Reshaping a nanobody against the RelE toxin

The surface this nanobody covers is a stretch of helix and an adjoining strand near the N-terminus of RelE, an addiction module toxin from Bifidobacterium eulemuris. It mixes hydrophobic side chains with charges of both signs.

Target sequence: MVEVRFTPEFSADLARLSRWRVDYAREVRDVVADFLATDGCVPDSYGPHVLNKPGGCYNGCVEFHMGDDDVLVLYWRGRGFVRMVRICSHAELSACRFGVEWPRGDSANK

Starting nanobody: QVQLQESGGGLVQPGGSLRLSCAASGTISIIDLMGWYRQAPGKERELVASITRGGKANYAESVEGRFTISRDNVKNTLYLQMNSLKPEDTAMYYCRDIFDDSWGQGTQVTVSS

Modelled complex:
């Protein structure tokens, strides 16, 4: 058994994801419950890798993604636990800026 | 927000058994991961067992083989069957909806002769 811990940011991210795509939020919950809480890692089909970008936020976290859409999940692997850190888009991660609602479409007019 | 209420705690002798219940009330859509935690005096809360919506259970090493977690998704009730109880199992026991970060008030389990 691997203990799962949540940041307040992750909990807010999961809530905003659920407001946009409840199916993705359910899949995230399933991945956490069935894989992270059990094995402390996710299947290779989710494309997991360690963030290691110069100047990037959340370096050292494991990032994996949902399906074909731009939904990234970040977690930190500790000794005997995982900490869920964020759920975000690539644009948000690159900018290190995270909104209250899920970003929609490419860019806003303005 | 989901409200959780534990019951079934009490005083029991070593080697005895107890069954804890956790009733969920309020509006819930899906509870994907539920758990039983315990907190002994002067210690942090620790996860002792968890169960997924599909019924997959996980246990801490200290309770594996002695405790059984189960759930009734129709009634939204979580159970913990505790067998072969030991003095070190003495703690306040809490149920939790792990993703919603909802906690019950706790039920005391005391194992002593």
């Amino acid at each position: 058994m691997v203990e799962v811990r949540f940041t307040p940011e992750f909990s807010a991210d999961l809530a905003r994801l659920s407001r946009w795509r409840v199916d993705y939020a359910r899949e995230v919950r399933d991945v956490v419950a069935d894989f992270l809480a059990t094995d402390g890692c996710v299947p290779d089909s989710y494309g997991p890798h360690v963030l290691n970008k110069p100047g990037g936020c959340y370096n050292g976290c494991v990032e994996f993604h949902m399906g074909d859409d731009d939904v990234l999940v970040l977690y930190w692997r500790g000794r005997g636990f995982v900490r869920m850190v964020r759920i975000c888009s690539h644009a948000e991660l690159s900018a290190c800026r995270f909104g209250v609602e899920w970003p929609r479409g490419d860019s806003a007019n303005k | 927000q989901v409200q959780l209420q534990e019951s079934g705690g009490g005083l029991v002798q070593p080697g005895g058994s107890l069954r804890l219940s956790c009733a969920a009330s309020g509006t819930i859509s899906i509870i994907d991961l539920m758990g039983w935690y315990r907190q002994a005096p002067g210690k942090e809360r620790e996860l002792v067992a968890s169960i997924t919506r599909g019924g997959k259970a996980n246990y801490a090493e200290s309770v594996e083989g002695r405790f059984t977690i189960s759930r009734d998704n129709v009634k939204n009730t979580l159970y913990l069957q505790m067998n072969s109880l030991k003095p070190e199992d003495t703690a306040m026991y809490y149920c939790r909806d792990i993703f919603d970060d909802s906690w019950g008030q706790g039920t005391q389990v005391t194992v002593s002769s």

Numbering runs sequentially along each chain and follows no antibody scheme. Nothing here is measured: every structure and outcome comes from a predictive model. Each candidate is built on the best design so far, called the reference, and compared with it. Replacements are always in the binder.

1. In the starting binder, Thr52 in CDR2 rests on target Ala33, while Phe99 in CDR3 lies against target Phe6, Arg29 and Val32. Give me a call on T52S with F99Q: keep, cut, or indifferent? Result: Cut; predicted binding worsens sharply. The model finds no reliable placement for the binder. Losing the aromatic ring may leave a hydrophobic patch uncovered in this setting, but the two replacements cannot be separated.

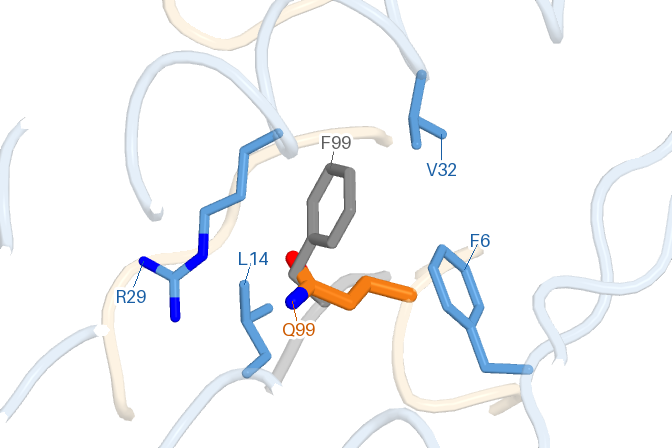
Close-up of F99Q with target Phe6, Leu14, Arg29 and Val32, showing the old side chain in gray, the new one in orange and target residues in blue. The close-ups each come from a single predicted structure, whose polar contacts are dashed; the text goes by what most predictions agree on, which may be fewer bonds.

2. In CDR2, Arg53 grazes target Asp30 and Asn58 leans on target Met1. Rank R53S with N58H against the reference: which binds more strongly? Result: The reference is predicted to, by far. The candidate's position is uncertain. Serine gives up a positive charge near an acidic residue and histidine adds bulk, so either could be responsible.

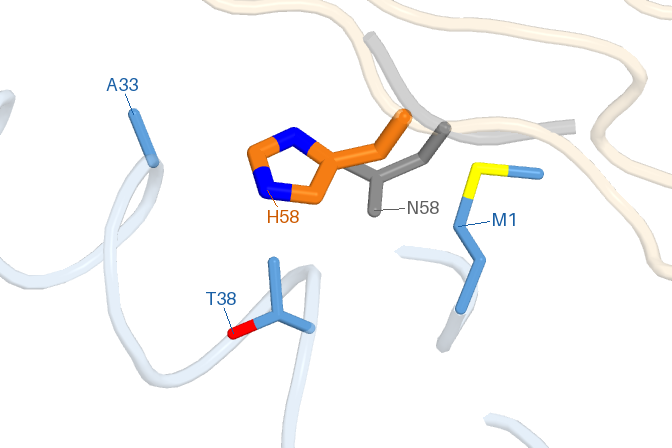
Close-up of N58H with target Met1, Ala33 and Thr38.

3. Asp32 in CDR1 forms a salt bridge with target Arg29 but sits near the like charge of target Asp30. Phe99 covers the patch around target Phe6. Would D32E with F99W bind weaker than the reference, or stronger? Result: Much weaker, the model suggests, and it offers no trustworthy complex. Both replacements keep their chemical character while growing, so crowding is a possible cause.

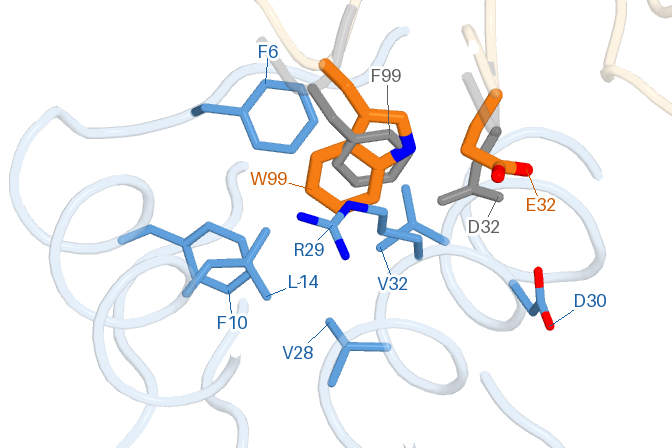
Close-up of D32E and F99W with target residues including Phe6, Arg29, Asp30 and Val32.

4. Next to Asp32 and its bridge to target Arg29, the binder's Leu33 touches target Ala33. Would D32T with L33F bind better or worse? Result: Far worse than the reference in the prediction, with no dependable binding geometry. Threonine cannot form the salt bridge, and phenylalanine may be too large to sit against the helix.

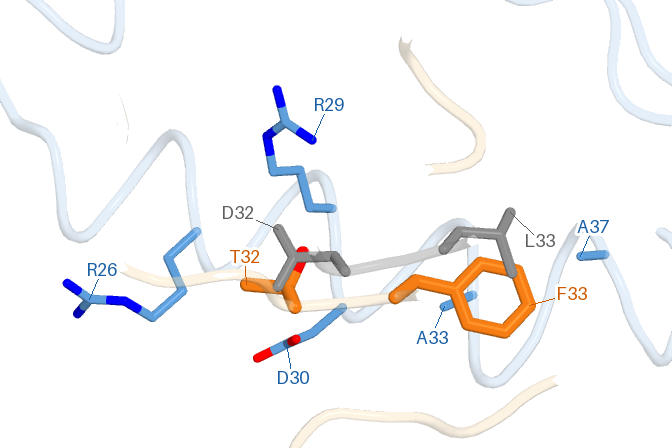
Close-up of D32T and L33F with target Arg26, Arg29, Asp30, Ala33 and Ala37.

5. Tyr59 in CDR2 only brushes target Met1, whereas Phe99 meets target Phe6, Arg29 and Val32. If I may ask, does Y59I with F99W reduce the binder's hold? Result: Yes, the predicted hold is greatly reduced, and the binder cannot be placed with confidence. Tryptophan is shared with candidate 3, which casts suspicion on its bulk without isolating it.

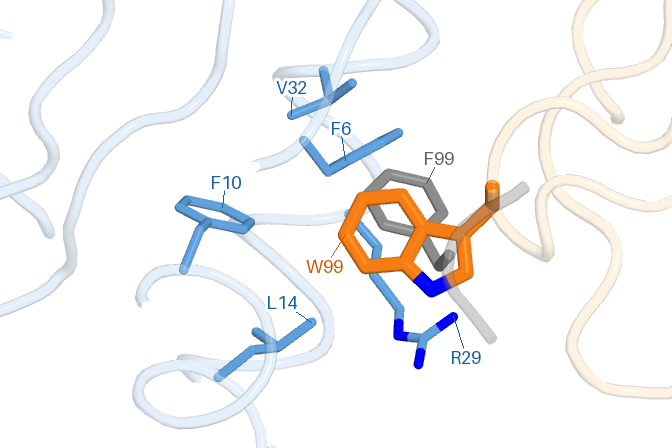
Close-up of F99W with target Phe6, Phe10, Leu14, Arg29 and Val32.

6. Asn58 lies on target Met1, and Phe99 on the patch around target Phe6. Your call on N58D with F99H: keep, cut, or indifferent? Result: Cut; modelled binding is far poorer. No clear arrangement emerges. A new charge beside methionine or a more polar ring on that patch might each be costly.

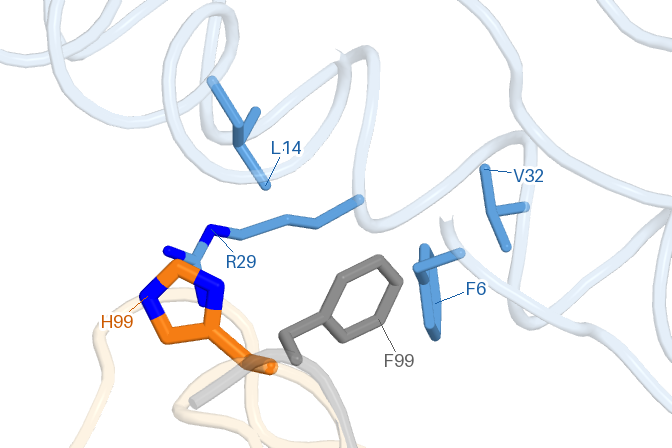
Close-up of F99H laid onto the reference pose, with target Phe6, Leu14, Arg29 and Val32.

7. Arg53 and Tyr59 make only glancing contacts, with target Asp30 and Met1 respectively. Rank R53K with Y59F against the reference: which binds more strongly? Result: The candidate appears stronger in the model and becomes the reference. Lys53 forms a salt bridge with target Asp30, while Phe59 still just skims target Met1. The bridge is a plausible contributor, though removing the tyrosine hydroxyl may matter too.

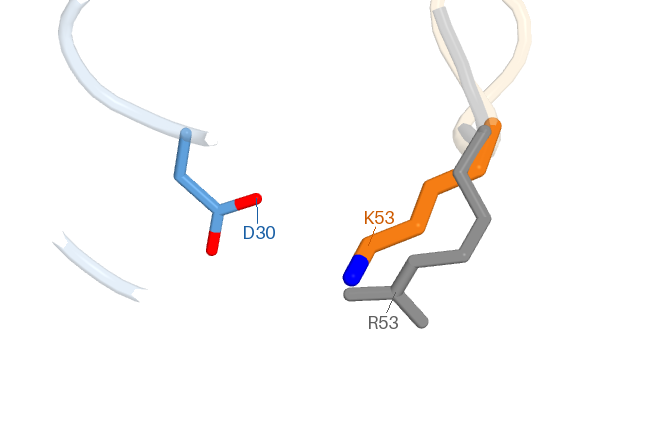
Close-up of R53K with target Asp30.

8. Phe59 sits at the fringe of target Met1, and Phe99 contacts the patch around target Phe6. Would F59Y with F99Q bind weaker or stronger? Result: Most likely much weaker, by prediction. The complex is poorly defined. This undoes half of the previous step and again removes the ring at 99, with no way to divide the blame.

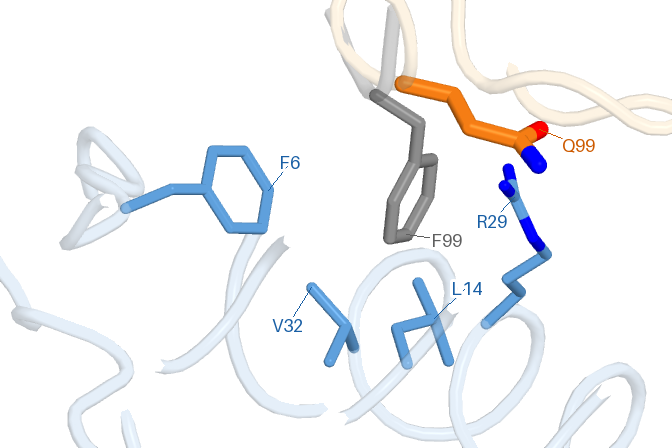
Close-up of F99Q laid onto the reference pose, with target Phe6, Leu14, Arg29 and Val32.

9. Thr52 rests on target Ala33, and Lys53 pairs with target Asp30. Would T52S with K53R bind better or worse? Result: Better than the reference, as computed, so both replacements are carried forward. Ser52 keeps the Ala33 contact and adds a hydrogen bond to target Asp34. Arg53 retains the salt bridge and lies against target Arg26 despite their like charges. The binder's Lys56 also gains contact with target Asp34, and Phe99 with target Leu14. Perhaps the smaller serine lets CDR2 settle closer. Evidently T52S, also present in candidate 1, is acceptable in some company.

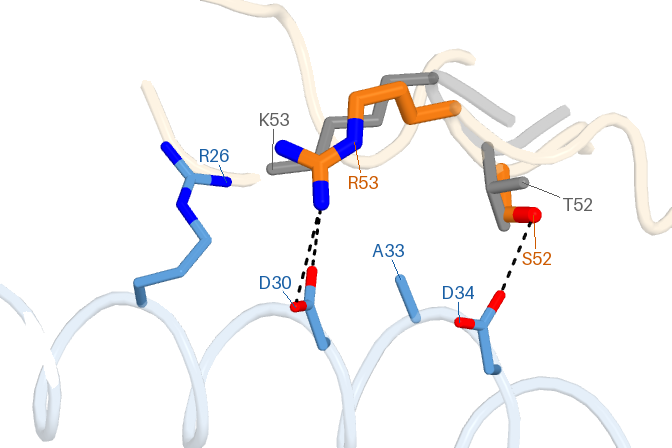
Close-up of T52S and K53R with target Arg26, Asp30, Ala33 and Asp34.

10. Ser52 now engages target Ala33 and Asp34, and Phe99 spans target Phe6, Leu14, Arg29 and Val32. Does S52L with F99W reduce the binder's hold? Result: Yes, the expected hold drops steeply, and the placement is unreliable. Leucine cannot make serine's hydrogen bond, and both larger side chains may struggle for room.

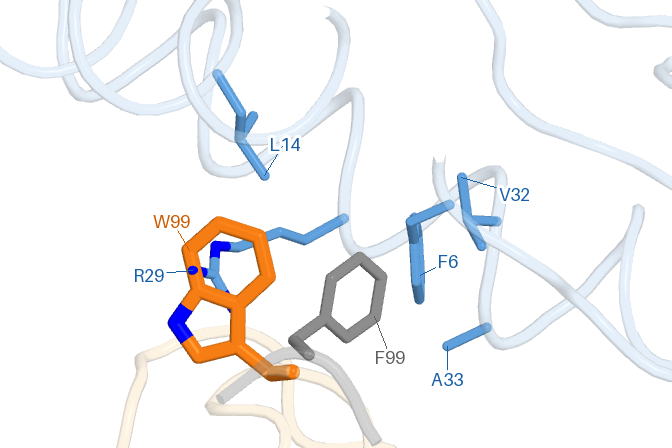
Close-up of F99W laid onto the reference pose, with target Phe6, Leu14, Arg29, Val32 and Ala33.

11. Ser50 in CDR2 lightly touches target Met1, and Ile98 in CDR3 sits against target Phe6. What about S50V with I98W: keep, cut, or indifferent? Result: Cut; predicted binding falls a long way. The model settles on no convincing complex. Tryptophan may overfill the space beside Phe6, although valine's part is unknown.

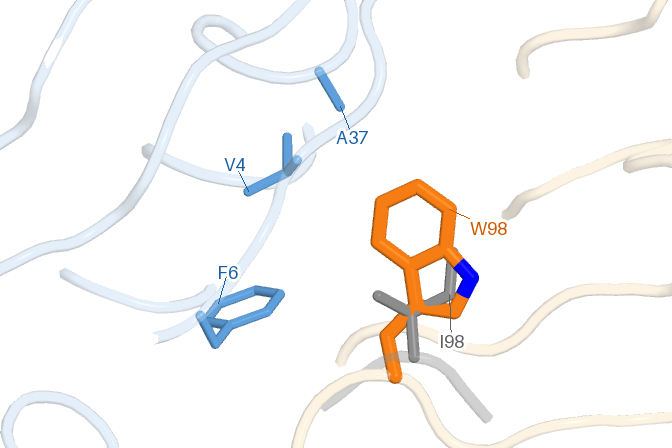
Close-up of I98W with target Val4, Phe6 and Ala37.

12. Asn58 now contacts target Met1 and Thr38, hydrogen bonding to the latter, while Phe99 covers the patch around target Phe6 and Leu14. Rank N58Q with F99T against the reference: which binds more strongly? Result: The reference, by a wide computed margin. The candidate's orientation is in doubt. The longer glutamine may misplace the hydrogen-bonding amide, and threonine offers much less surface than phenylalanine.

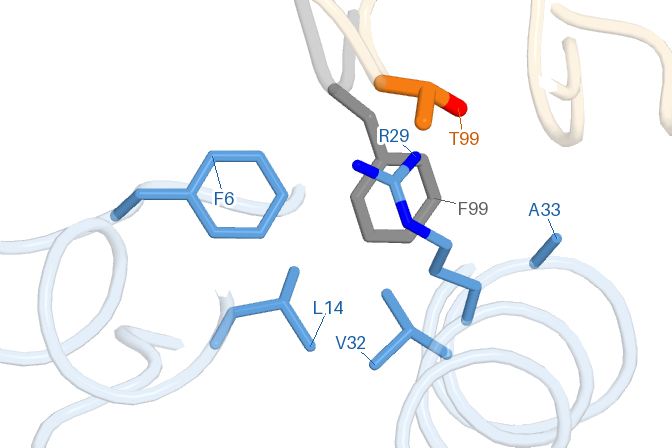
Close-up of F99T laid onto the reference pose, with target Phe6, Leu14, Arg29, Val32 and Ala33.

13. Asp32 forms salt bridges with target Arg26 and Arg29, still close to target Asp30, and Ser50 grazes target Met1. Would D32S with S50G bind weaker or stronger? Result: Much weaker, the prediction says. Ser32 stays against target Arg29 and hydrogen bonds to Asp30, but both bridges are gone. Gly50 makes no lasting contact, and the binder's Asn58 loses its hydrogen bond to target Thr38. Relieving the charge repulsion apparently does not make up for these losses.

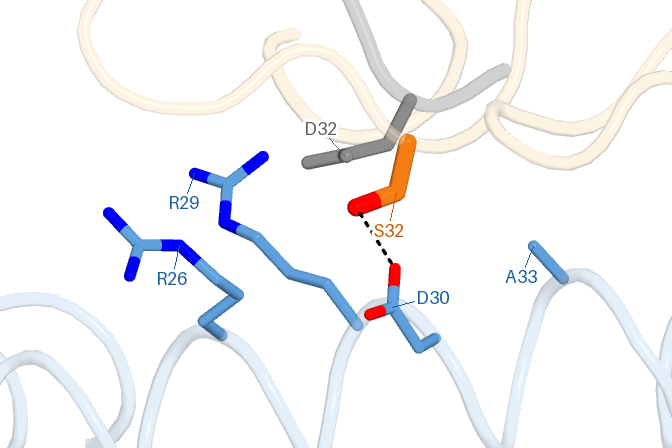
Close-up of D32S with target Arg26, Arg29, Asp30 and Ala33.

14. Asp32 pairs with target Arg26 and Arg29, and Ser52 hydrogen bonds to target Asp34. Would D32P with S52T bind better or worse? Result: Far worse than the reference in the model, which cannot position the binder securely. Proline removes the charge and may distort CDR1, while threonine reverses part of candidate 9.

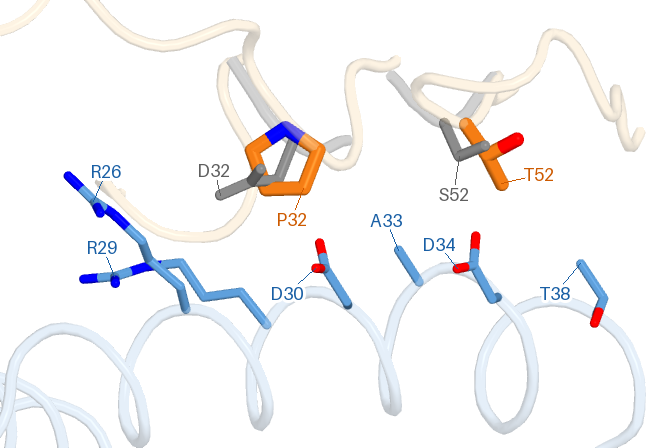
Close-up of D32P and S52T with target residues including Arg26, Arg29, Ala33 and Asp34.

15. Gly54 in CDR2 has no stable partner on the target, while Phe99 lies against target Phe6, Leu14, Arg29 and Val32. Does G54R with F99Q reduce the binder's hold? Result: No, the predicted hold becomes much firmer, and this is the new reference. The binder shifts on the target. Arg54 forms a salt bridge with target Asp30, though near the like charge of Arg29. Gln99 keeps contact with target Phe6 and hydrogen bonds to Ser11. In CDR1, Ile31 gains target Phe6 and Leu14, Ile30 gains Leu14, and Asp32 leaves both target Arg29 and Asp30.

Why does F99Q fare so differently from candidates 1 and 8? A reasonable inference is that here Ile31 takes over the patch Phe99 used to cover, while Arg54 steadies the shifted pose. Neither replacement is tested alone, so the credit belongs to the pair.

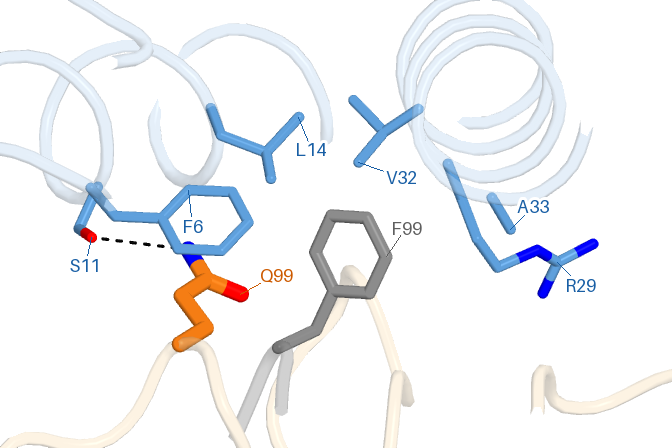
Close-up of F99Q with target residues including Phe6, Ser11, Leu14 and Arg29.

16. Ile31 now nestles among target Phe6, Leu14, Arg29 and Val32, and Ser50 brushes target Met1. Give me a call on I31L with S50G: keep, cut, or indifferent? Result: Cut; computed binding worsens greatly, with no credible placement. The site may prefer isoleucine's branching, but S50G also appears in the much weaker candidate 13 and could be the cause.

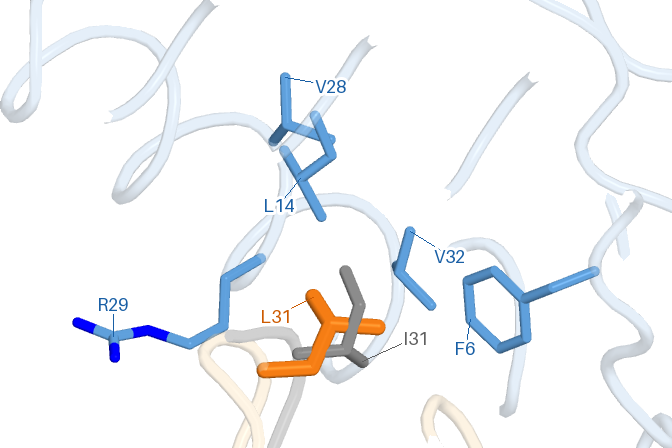
Close-up of I31L with target Phe6, Leu14, Val28, Arg29 and Val32.

17. Ile31 fills that same patch, and Phe59 skims target Met1. Rank I31W with F59N against the reference: which binds more strongly? Result: The reference is predicted to be far stronger. Trp31 finds no consistent partner, while Asn59 still grazes target Met1. The binder's Ile30 loses target Leu14 and Arg53 loses target Arg29, as Asp32 regains its bridge to Arg29 and Leu33 meets target Val4. Tryptophan probably cannot fit where isoleucine sits, so the interface rearranges.

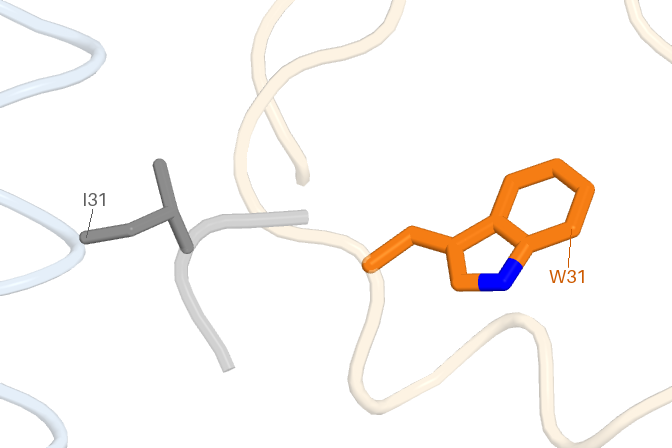
Close-up of I31W, with the earlier binder laid onto the new pose and no target residue drawn.

18. Ile30 touches target Leu14, and Arg53 lies alongside target Arg29 despite their shared charge. Would I30W with R53W bind weaker or stronger? Result: Much weaker, most likely; the predicted complex is too uncertain to read. Two large rings may crowd the helices, and a positive charge is lost from the loop facing target Asp30.

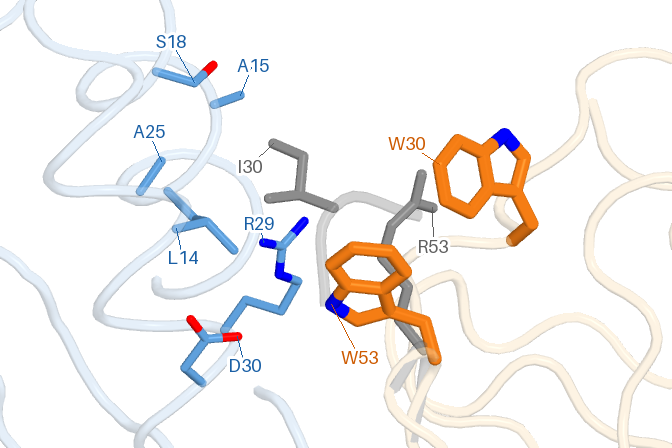
Close-up of I30W and R53W laid onto the reference pose, with target residues including Leu14, Ser18, Arg29 and Asp30.

The best design overall is candidate 15, which differs from the start by T52S, G54R, Y59F and F99Q. It is predicted to bind far better than the starting nanobody, and its modelled interface is confident.

Final sequence: QVQLQESGGGLVQPGGSLRLSCAASGTISIIDLMGWYRQAPGKERELVASISRRGKANFAESVEGRFTISRDNVKNTLYLQMNSLKPEDTAMYYCRDIQDDSWGQGTQVTVSS

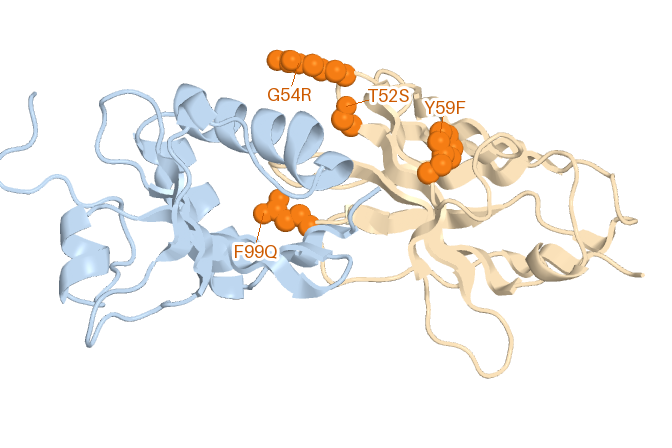
The whole final complex, with the target pale blue, the binder pale orange and the side chains that differ from the start as orange spheres.

So what does this target want? The predictions favor medium-sized hydrophobic side chains on the patch around its Phe6, Leu14 and Val32, supplied by the binder's Ile31 with Ile30 and Ile98 alongside. They favor a positive charge in CDR2 that reaches target Asp30, here Arg54, with Arg53 lying against target Arg29. Glutamine at 99 can hydrogen bond to target Ser11, but is favored only in the shifted pose that comes with Arg54; otherwise phenylalanine is preferred.

At the other edge, the modelled interface uses the binder's Lys56 to hydrogen bond to the backbone of target Asp34, Asn58 to hydrogen bond to target Thr38, and framework Leu47 to cover target Met1 and Glu3. The favored designs keep a small serine at 52 and phenylalanine at 59. The predictions argue against tryptophan at 30, 31, 53, 98 or 99, and against replacing Asp32, Ser50 or Asn58. Every replacement comes paired with another, so these cautions are firmer for the combinations than for any single residue.